Nanobody edits against an EfeO-type cupredoxin-like domain

An arginine projects from a helix at the binding site of this target, an EfeO-type cupredoxin-like domain-containing protein from Actinomycetota. Nearby lie a loop and a patch of hydrophobic side chains carried on strands. All structures and outcomes here come from computation, and none has been checked in the laboratory.

Target sequence: MNVRRSAPAVALATAVACFVSPASATREIVVPSRVQVVATEFQLALSRRTIKSGRAVVELVNYGEDDHDLRMLRLARGAKMLKIRTVLPGDDAQLRATLAPGKFVLWCSIADHRKLGMEARLTVTKRT

Starting nanobody: EVQLVESGGGLVQAGGSLRLSCVASGIISSDSILAWYRQPPGNERDWVATILEDLTDSADSVKGRFTVSRDNAKNTLYLQMNSLEPEDTATYYCWDENRKIWGQGTLVTVSS

Computed backbone of the complex, before any changes:
């Protein structure tokens, strides 16, 4: 018969540090939006029709037989034309920009290419 | 040097229509970015519509009711305003984005 006297344990008050989860302190890394624009005679094909606002990468890839460039414009307040240089058949080029929310028109500015069909629309939405 | 002059404003009943004109004193090139803005009484100047060549866009509040157009031979920008509402009451301004110049404005008053 083992009867041990239980001594009153001095309860060390363990201060439970309430770690408030720093979810509000965790910074979300904002990855740039990306859209590829494939040029042929005579169309522009976008990899997606909608991207998020902020930093963006727009790539022009020329799968055509003619030279192509790219112009890009939001037709709202403070409109500024963004440009990608002329690229040769089989070549590509990029534009890095910060895009405000809105509707953008994209086109090739060479000769009559826009009127022949080298025009596209891109919607840029606010990040949530 | 280049001046923009708006005209066609006036008093109109709700549900009515007006056509505004903006005449430039110099040549408007085909690649000019032209716009309409409006300033309601006691408020800031708001964007209404923009045109580049035949490419256009407009504010959601006027979409389907207002149409921007241009006649390069006349160096003239137009705003066709249909189904006018009292909230459309404002001074309307023409804007050349390339030159960064404003017109003097034309007043539109829409009565209920």
């Amino acid at each position: 018969m083992n009867v041990r006297r239980s001594a009153p344990a001095v309860a060390l008050a363990t201060a439970v540090a309430c770690f408030v989860s720093p979810a509000s302190a965790t910074r979300e890394i904002v990855v740039p939006s990306r859209v590829q624009v494939v040029a042929t005679e005579f169309q522009l094909a976008l990899s997606r029709r909608t991207i998020k606002s902020g930093r963006a990468v727009v790539e022009l890839v020329n799968y055509g037989e003619d030279d192509h460039d790219l112009r890009m414009l939001r037709l709202a307040r403070g409109a500024k034309m963004l440009k990608i240089r002329t690229v040769l058949p089989g070549d590509d080029a990029q534009l890095r920009a910060t895009l405000a929310p809105g509707k953008f028109v994209l086109w090739c500015s060479i000769a009559d290419h826009r009127k022949l069909g080298m025009e596209a629309r891109l919607t840029v939405t606010k990040r949530t | 040097e280049v001046q923009l002059v708006e005209s066609g404003g006036g008093l109109v009943q709700a549900g009515g229509s007006l056509r505004l004109s903006c005449v430039a004193s110099g040549i408007i090139s085909s690649d000019s970015i032209l716009a309409w803005y409006r300033q309601p009484p006691g408020n800031e100047r708001d964007w209404v519509a923009t045109i580049l060549e035949d490419l256009t866009d407009s504010a959601d509040s006027v979409k389907g009711r207002f149409t921007v157009s241009r006649d390069n031979a006349k160096n003239t920008l137009y705003l066709q305003m249909n189904s006018l509402e009292p909230e459309d009451t404002a001074t309307y301004y023409c804007w050349d984005e390339n030159r960064k110049i404003w017109g003097q404005g034309t007043l539109v008053t829409v009565s209920s």

Residues are numbered sequentially along each chain, without an antibody numbering scheme. Initially, the binder's CDR2 residues Glu53 and Asp54 form salt bridges with that arginine, Arg114, while Thr50, Leu52, Leu55 and Asp57 cover the patch of target Leu73, Leu75, Val105 and Trp107. The binder's framework meets the loop at target Ala76 and Arg77. Every edit is made to the best binder so far, called the working design.

Design 1. What do Ser30Asp in CDR1 and Leu55Ile in CDR2 do together? Prediction: They are expected to hurt, and both are dropped. Ser30 has no stable contact, whereas Leu55 rests against target Val105 and Arg114. Isoleucine branches nearer the backbone and may fit there less well, but this design cannot be placed reliably on the target.

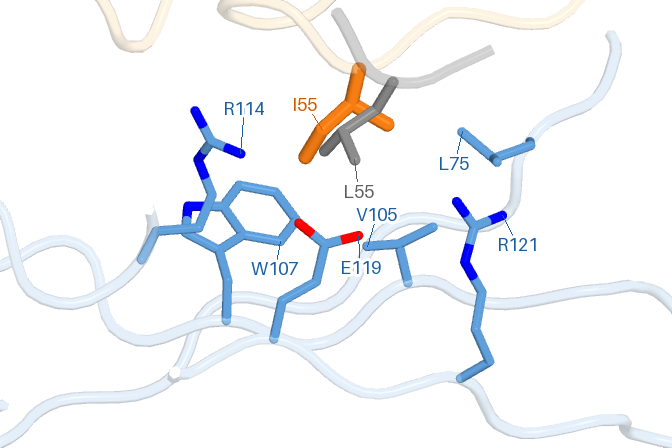
Leu55Ile, with the old side chain gray, the new one orange and target residues, including Val105, Trp107 and Arg114, blue. The close-ups each come from a single predicted structure, whose polar contacts are dashed; a bond that most other predictions lack is treated as absent in the text.

Design 2. How does Asp54Ala in CDR2 fare with Glu97Tyr in CDR3? Prediction: The design is predicted to bind more weakly and is set aside. Alanine cannot keep Asp54's salt bridge to target Arg114, and tyrosine adds bulk where Glu97 only grazes target Gly78 and Ala79. Either could matter, and the new contacts are uncertain.

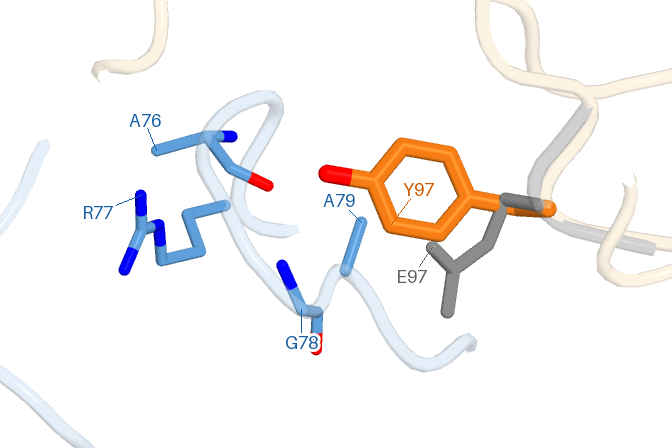
Glu97Tyr, overlaid on the earlier pose, near target Gly78 and Ala79.

Design 3. What follows from Ile33Thr in CDR1 plus Leu52Met in CDR2? Prediction: Weaker binding is expected, so the starting nanobody stays. Both original side chains touch target Leu73, and Leu52 also meets target Trp107. No dependable pose emerges, though a polar threonine and a flexible methionine might cover this hydrophobic surface less well.

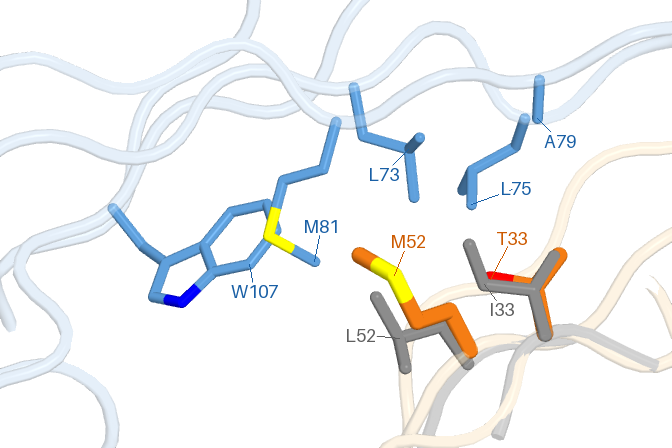
Leu52Met and Ile33Thr, overlaid on the earlier pose, near target Leu73, Met81 and Trp107.

Design 4. Do Thr50Val and Leu55Phe, both in CDR2, help or hurt? Prediction: The pair is expected to hurt and is not kept. Thr50 lies against target Leu75, and Leu55 against target Val105 and Arg114. A rigid ring may be awkward in leucine's place, but the new arrangement is unclear and neither edit is isolated.

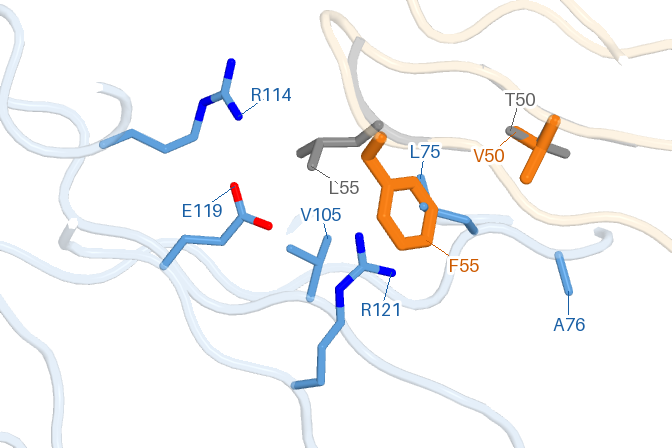
Leu55Phe and Thr50Val, overlaid on the earlier pose, near target Leu75, Val105 and Arg114.

Design 5. What happens with Glu53Tyr and Thr56Val in CDR2? Prediction: Binding is predicted to weaken, leaving the working design unchanged. Thr56 merely brushes target Leu75 and Arg121, while Glu53 pairs with target Arg114. Losing that charge pair is a plausible cause, although there is no reliable pose to confirm it.

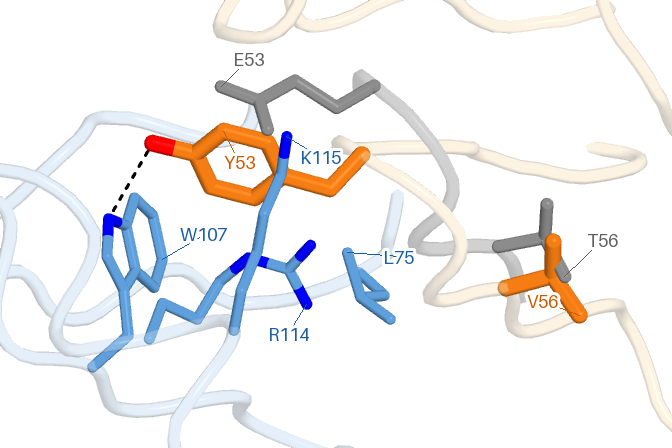
Glu53Tyr and Thr56Val with target Leu75, Arg114 and Lys115.

Design 6. How does CDR2 respond to Glu53Ser with Asp57Arg? Prediction: These edits are expected to hurt and are discarded. Serine gives up the salt bridge to target Arg114, and arginine reverses the charge of a residue touching target Leu75. The resulting contacts are unsettled, but a less acidic CDR2 probably suits this site's basic residues poorly.

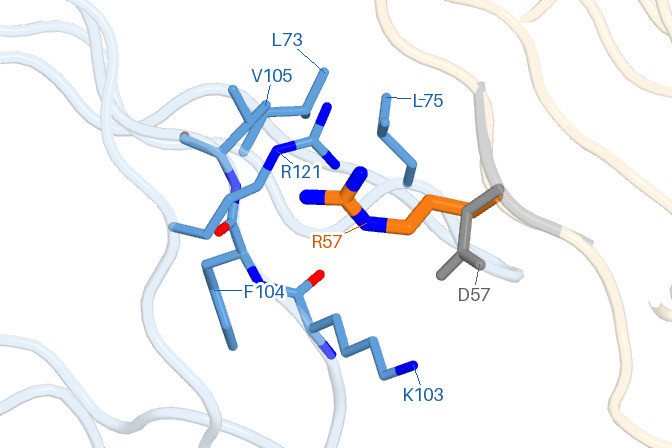
Asp57Arg, overlaid on the earlier pose, near target Leu75, Lys103 and Arg121.

Design 7. What if Ile28Thr in CDR1 accompanies Leu55Ile? Prediction: The design is predicted to bind more weakly and is not adopted. Ile28 makes no lasting contact, Leu55 sits against target Val105 and Arg114, and the edited binder finds no convincing position. Leu55Ile, shared with design 1, is the likelier cause, though neither design tests it alone.

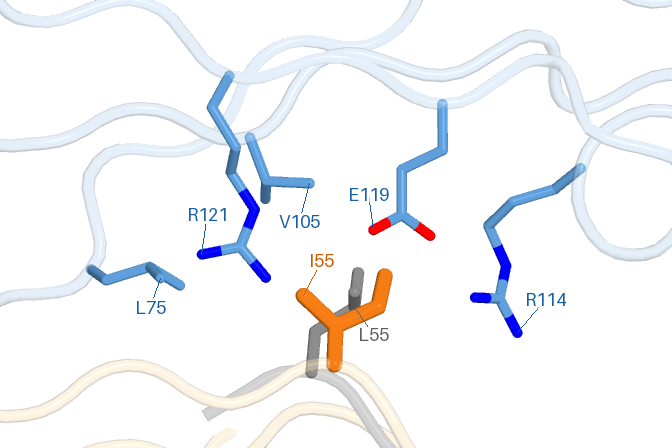
Leu55Ile with target Leu75, Val105 and Arg114.

Design 8. What does Leu52Trp do by itself? Prediction: It is expected to hurt, so leucine stays. Leu52 fits against target Leu73 and Trp107, where tryptophan's double ring may be too large. That remains an inference, since the edited complex cannot be modelled with confidence.

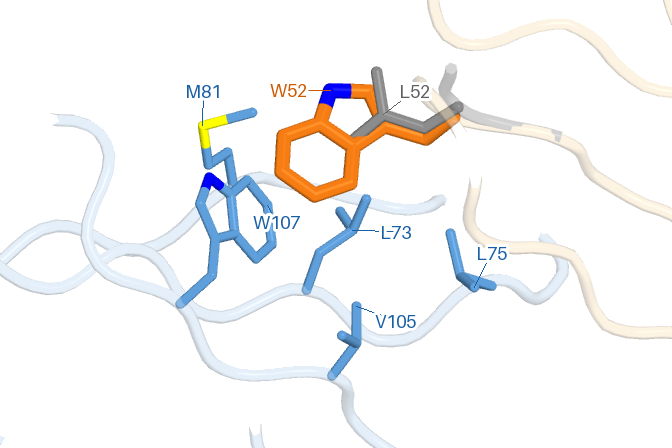
Leu52Trp, overlaid on the earlier pose, near target Leu73, Met81 and Trp107.

Design 9. What comes of Thr56Lys and Asp57Glu in CDR2? Prediction: This design is predicted to bind far more tightly and becomes the working design. Glu57 keeps aspartate's contact with target Leu75 and adds a salt bridge to target Lys103, probably through its longer reach. Lys56, like threonine, only skims Leu75, while binder Leu55 gains contact with target Trp107. The improvement belongs to the pair, as neither edit is tested alone.

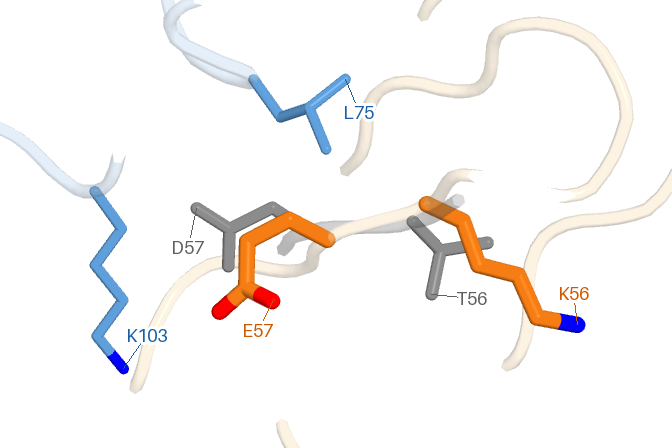
Asp57Glu and Thr56Lys with target Leu75 and Lys103.

Design 10. How does Glu57Phe affect the working design? Prediction: It is expected to hurt greatly, and glutamate is retained. The ring spreads over target Leu73, Leu75, Val105 and Trp107, but the Lys103 salt bridge disappears and the binder shifts. In the framework, Arg45 loses its backbone hydrogen bond to target Arg77, and Trp47 leaves target Ala76. Binder Tyr37 moves its hydrogen bond from the backbone of target Gly78 to that of Arg77, and binder Glu97 gains bonds to the same loop's backbone. The new contacts apparently do not repay the losses.

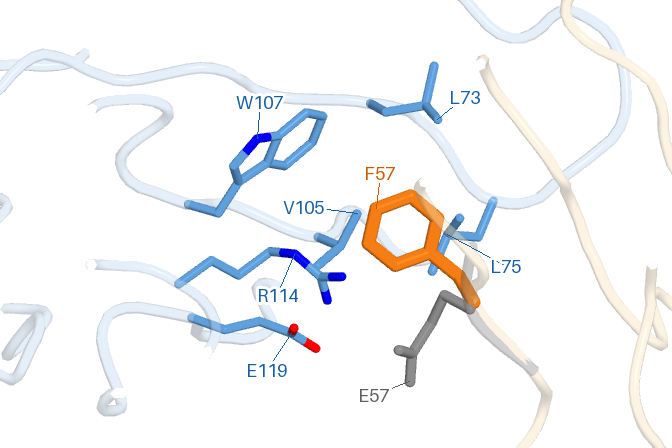
Glu57Phe, with the earlier binder overlaid on the new pose, near target Leu73, Leu75, Val105 and Trp107.

Design 11. What is the effect of Leu55Asp? Prediction: Much weaker binding is predicted, and the edit is dropped. Leu55 now nestles against target Val105, Trp107 and Arg114. Aspartate might seem a natural partner for the arginine, but it yields no trustworthy pose. Putting a short, charged side chain on a largely hydrophobic surface is probably costly.

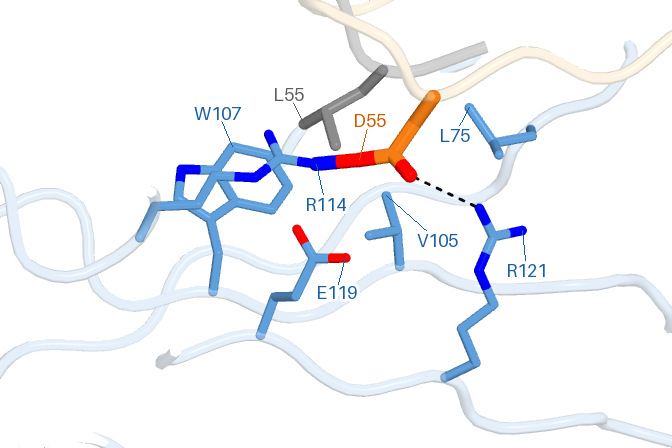
Leu55Asp with target Val105, Trp107, Arg114 and Glu119.

Design 12. Where do Asp54Val and Glu97Asp lead? Prediction: Together they are expected to hurt badly, so neither carries forward. Valine removes Asp54's salt bridge with target Arg114, and the shorter Asp97 may not reach target Ala79, which Glu97 now contacts. The new geometry is uncertain, and because design 2 changes the same positions, their contributions remain entangled.

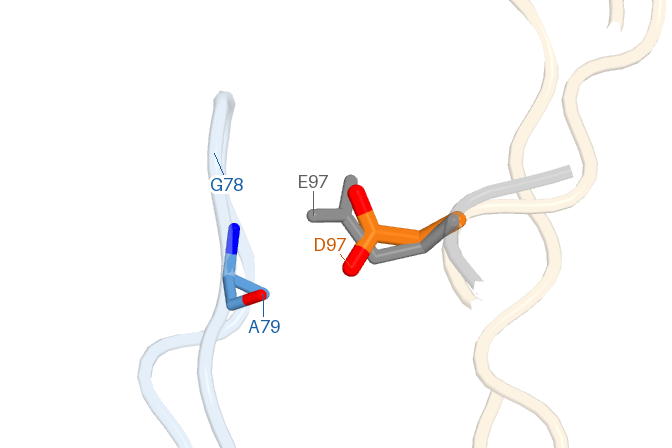
Glu97Asp with target Gly78 and Ala79.

Design 13. How does Leu52Tyr fare? Prediction: It is expected to help and joins the working design. Tyrosine preserves leucine's contacts with target Leu73 and Trp107 and extends to target Met81, while binder Asp54 gains a salt bridge to target Lys115. A single ring may fill this space more fully than leucine without the bulk of tryptophan.

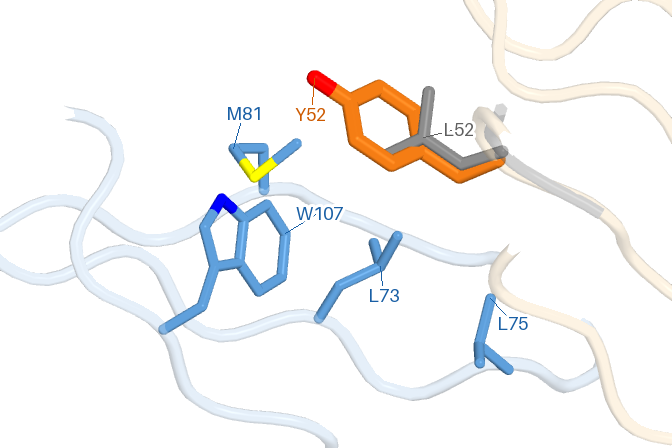
Leu52Tyr with target Leu73, Met81 and Trp107.

Design 14. What results from Thr50Val with Lys56Trp? Prediction: Tighter binding is predicted, and both edits are kept. Valine replaces threonine's hydroxyl with a methyl group and touches target Ala76 as well as Leu75, whereas Trp56, like lysine, hardly meets Leu75. Binder Leu55 gains contact with Leu75, although binder Tyr37 loses its hydrogen bond to the backbone of target Gly78 and binder Glu97 leaves target Ala79. Better hydrophobic packing may explain the result, but neither edit can take sole credit.

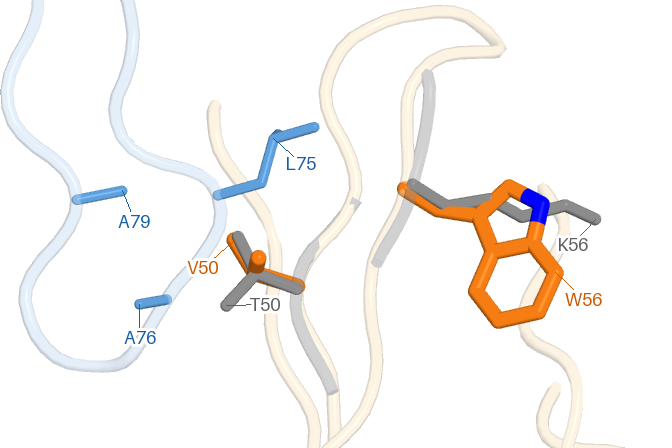
Thr50Val and Lys56Trp with target Leu75, Ala76 and Ala79.

Design 15. What does Ile33Lys do in CDR1? Prediction: The design is predicted to bind far more weakly, so isoleucine remains. Ile33 by now leans on target Ala79, and with lysine the binder has no clear placement. A long, positive side chain probably suits neither that small nonpolar contact nor the target's basic loop.

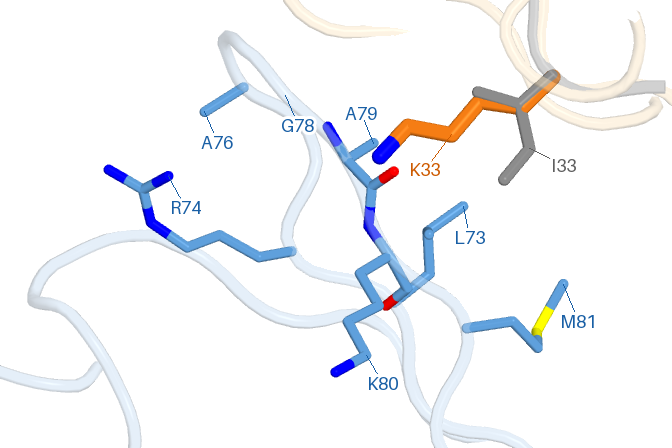
Ile33Lys, overlaid on the earlier pose, near target Leu73, Ala79 and Lys80.

Design 16. Does Val50Phe help or hurt? Prediction: It is expected to hurt considerably and is rejected. Phenylalanine keeps target Leu75 but exchanges Ala76 for Leu73 and Ala79. Binder Ile33 picks up target Lys80 and Met81, and framework Asp46 forms a salt bridge with target Arg77, while binder Leu55 and Glu97 lose target Leu75 and Gly78, respectively. The ring may disturb neighbouring packing, though the contacts alone do not explain so large a setback.

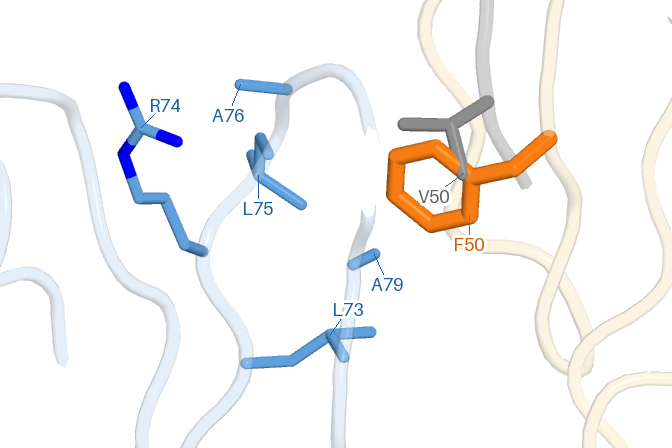
Val50Phe with target Leu73, Leu75, Ala76 and Ala79.

Design 17. What does Glu57Phe do with Val50, Tyr52 and Trp56 in place? Prediction: Far weaker binding is expected, and the working design stands. The ring keeps target Leu75 and adds Val105, but binder Val50, Leu55 and Glu97 part from target Ala76, Leu75 and Gly78, respectively. Glu57 no longer shows its Lys103 salt bridge before this edit, so disrupted contacts elsewhere better explain why phenylalanine fares poorly in both settings.

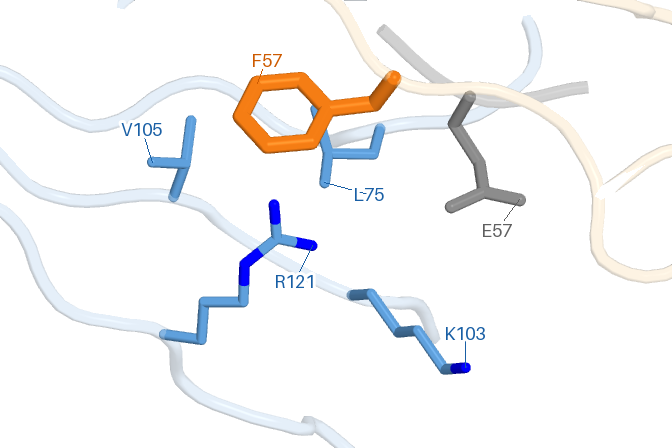
Glu57Phe with target Leu75, Lys103 and Val105.

The best overall is design 14, which differs from the start by Thr50Val, Leu52Tyr, Thr56Trp and Asp57Glu. Its interface is modelled with confidence, and it is predicted to bind far more tightly than the starting nanobody.

Final sequence: EVQLVESGGGLVQAGGSLRLSCVASGIISSDSILAWYRQPPGNERDWVAVIYEDLWESADSVKGRFTVSRDNAKNTLYLQMNSLEPEDTATYYCWDENRKIWGQGTLVTVSS

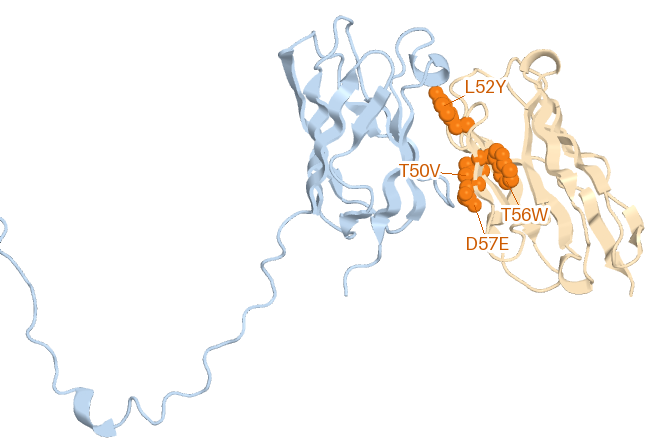
The whole final complex, with the target pale blue, the binder pale orange and side chains that differ from the start as orange spheres.

The predictions favor a binder whose CDR2 combines well-sized hydrophobic side chains with acidic ones. Position 50 suits a small residue such as valine against target Leu75 and Ala76. Position 52 suits tyrosine across target Leu73, Met81 and Trp107, and position 55 suits leucine against target Leu75, Val105, Trp107 and Arg114. The favored designs keep Glu53 and Asp54 facing the target's basic helix, although these positions are only tested in paired edits. Glutamate is preferred at 57, while position 56 makes little direct contact. Binder Ile33, Trp47 and Glu97 line the target loop from Ala76 to Ala79.

The predictions argue against lysine at 33, aspartate at 55, tryptophan at 52 and phenylalanine at 50 or 57, and more tentatively against reshaping Leu55 or removing the acids that face target Arg114. Extra bulk appears useful only where it leaves the surrounding fit largely intact.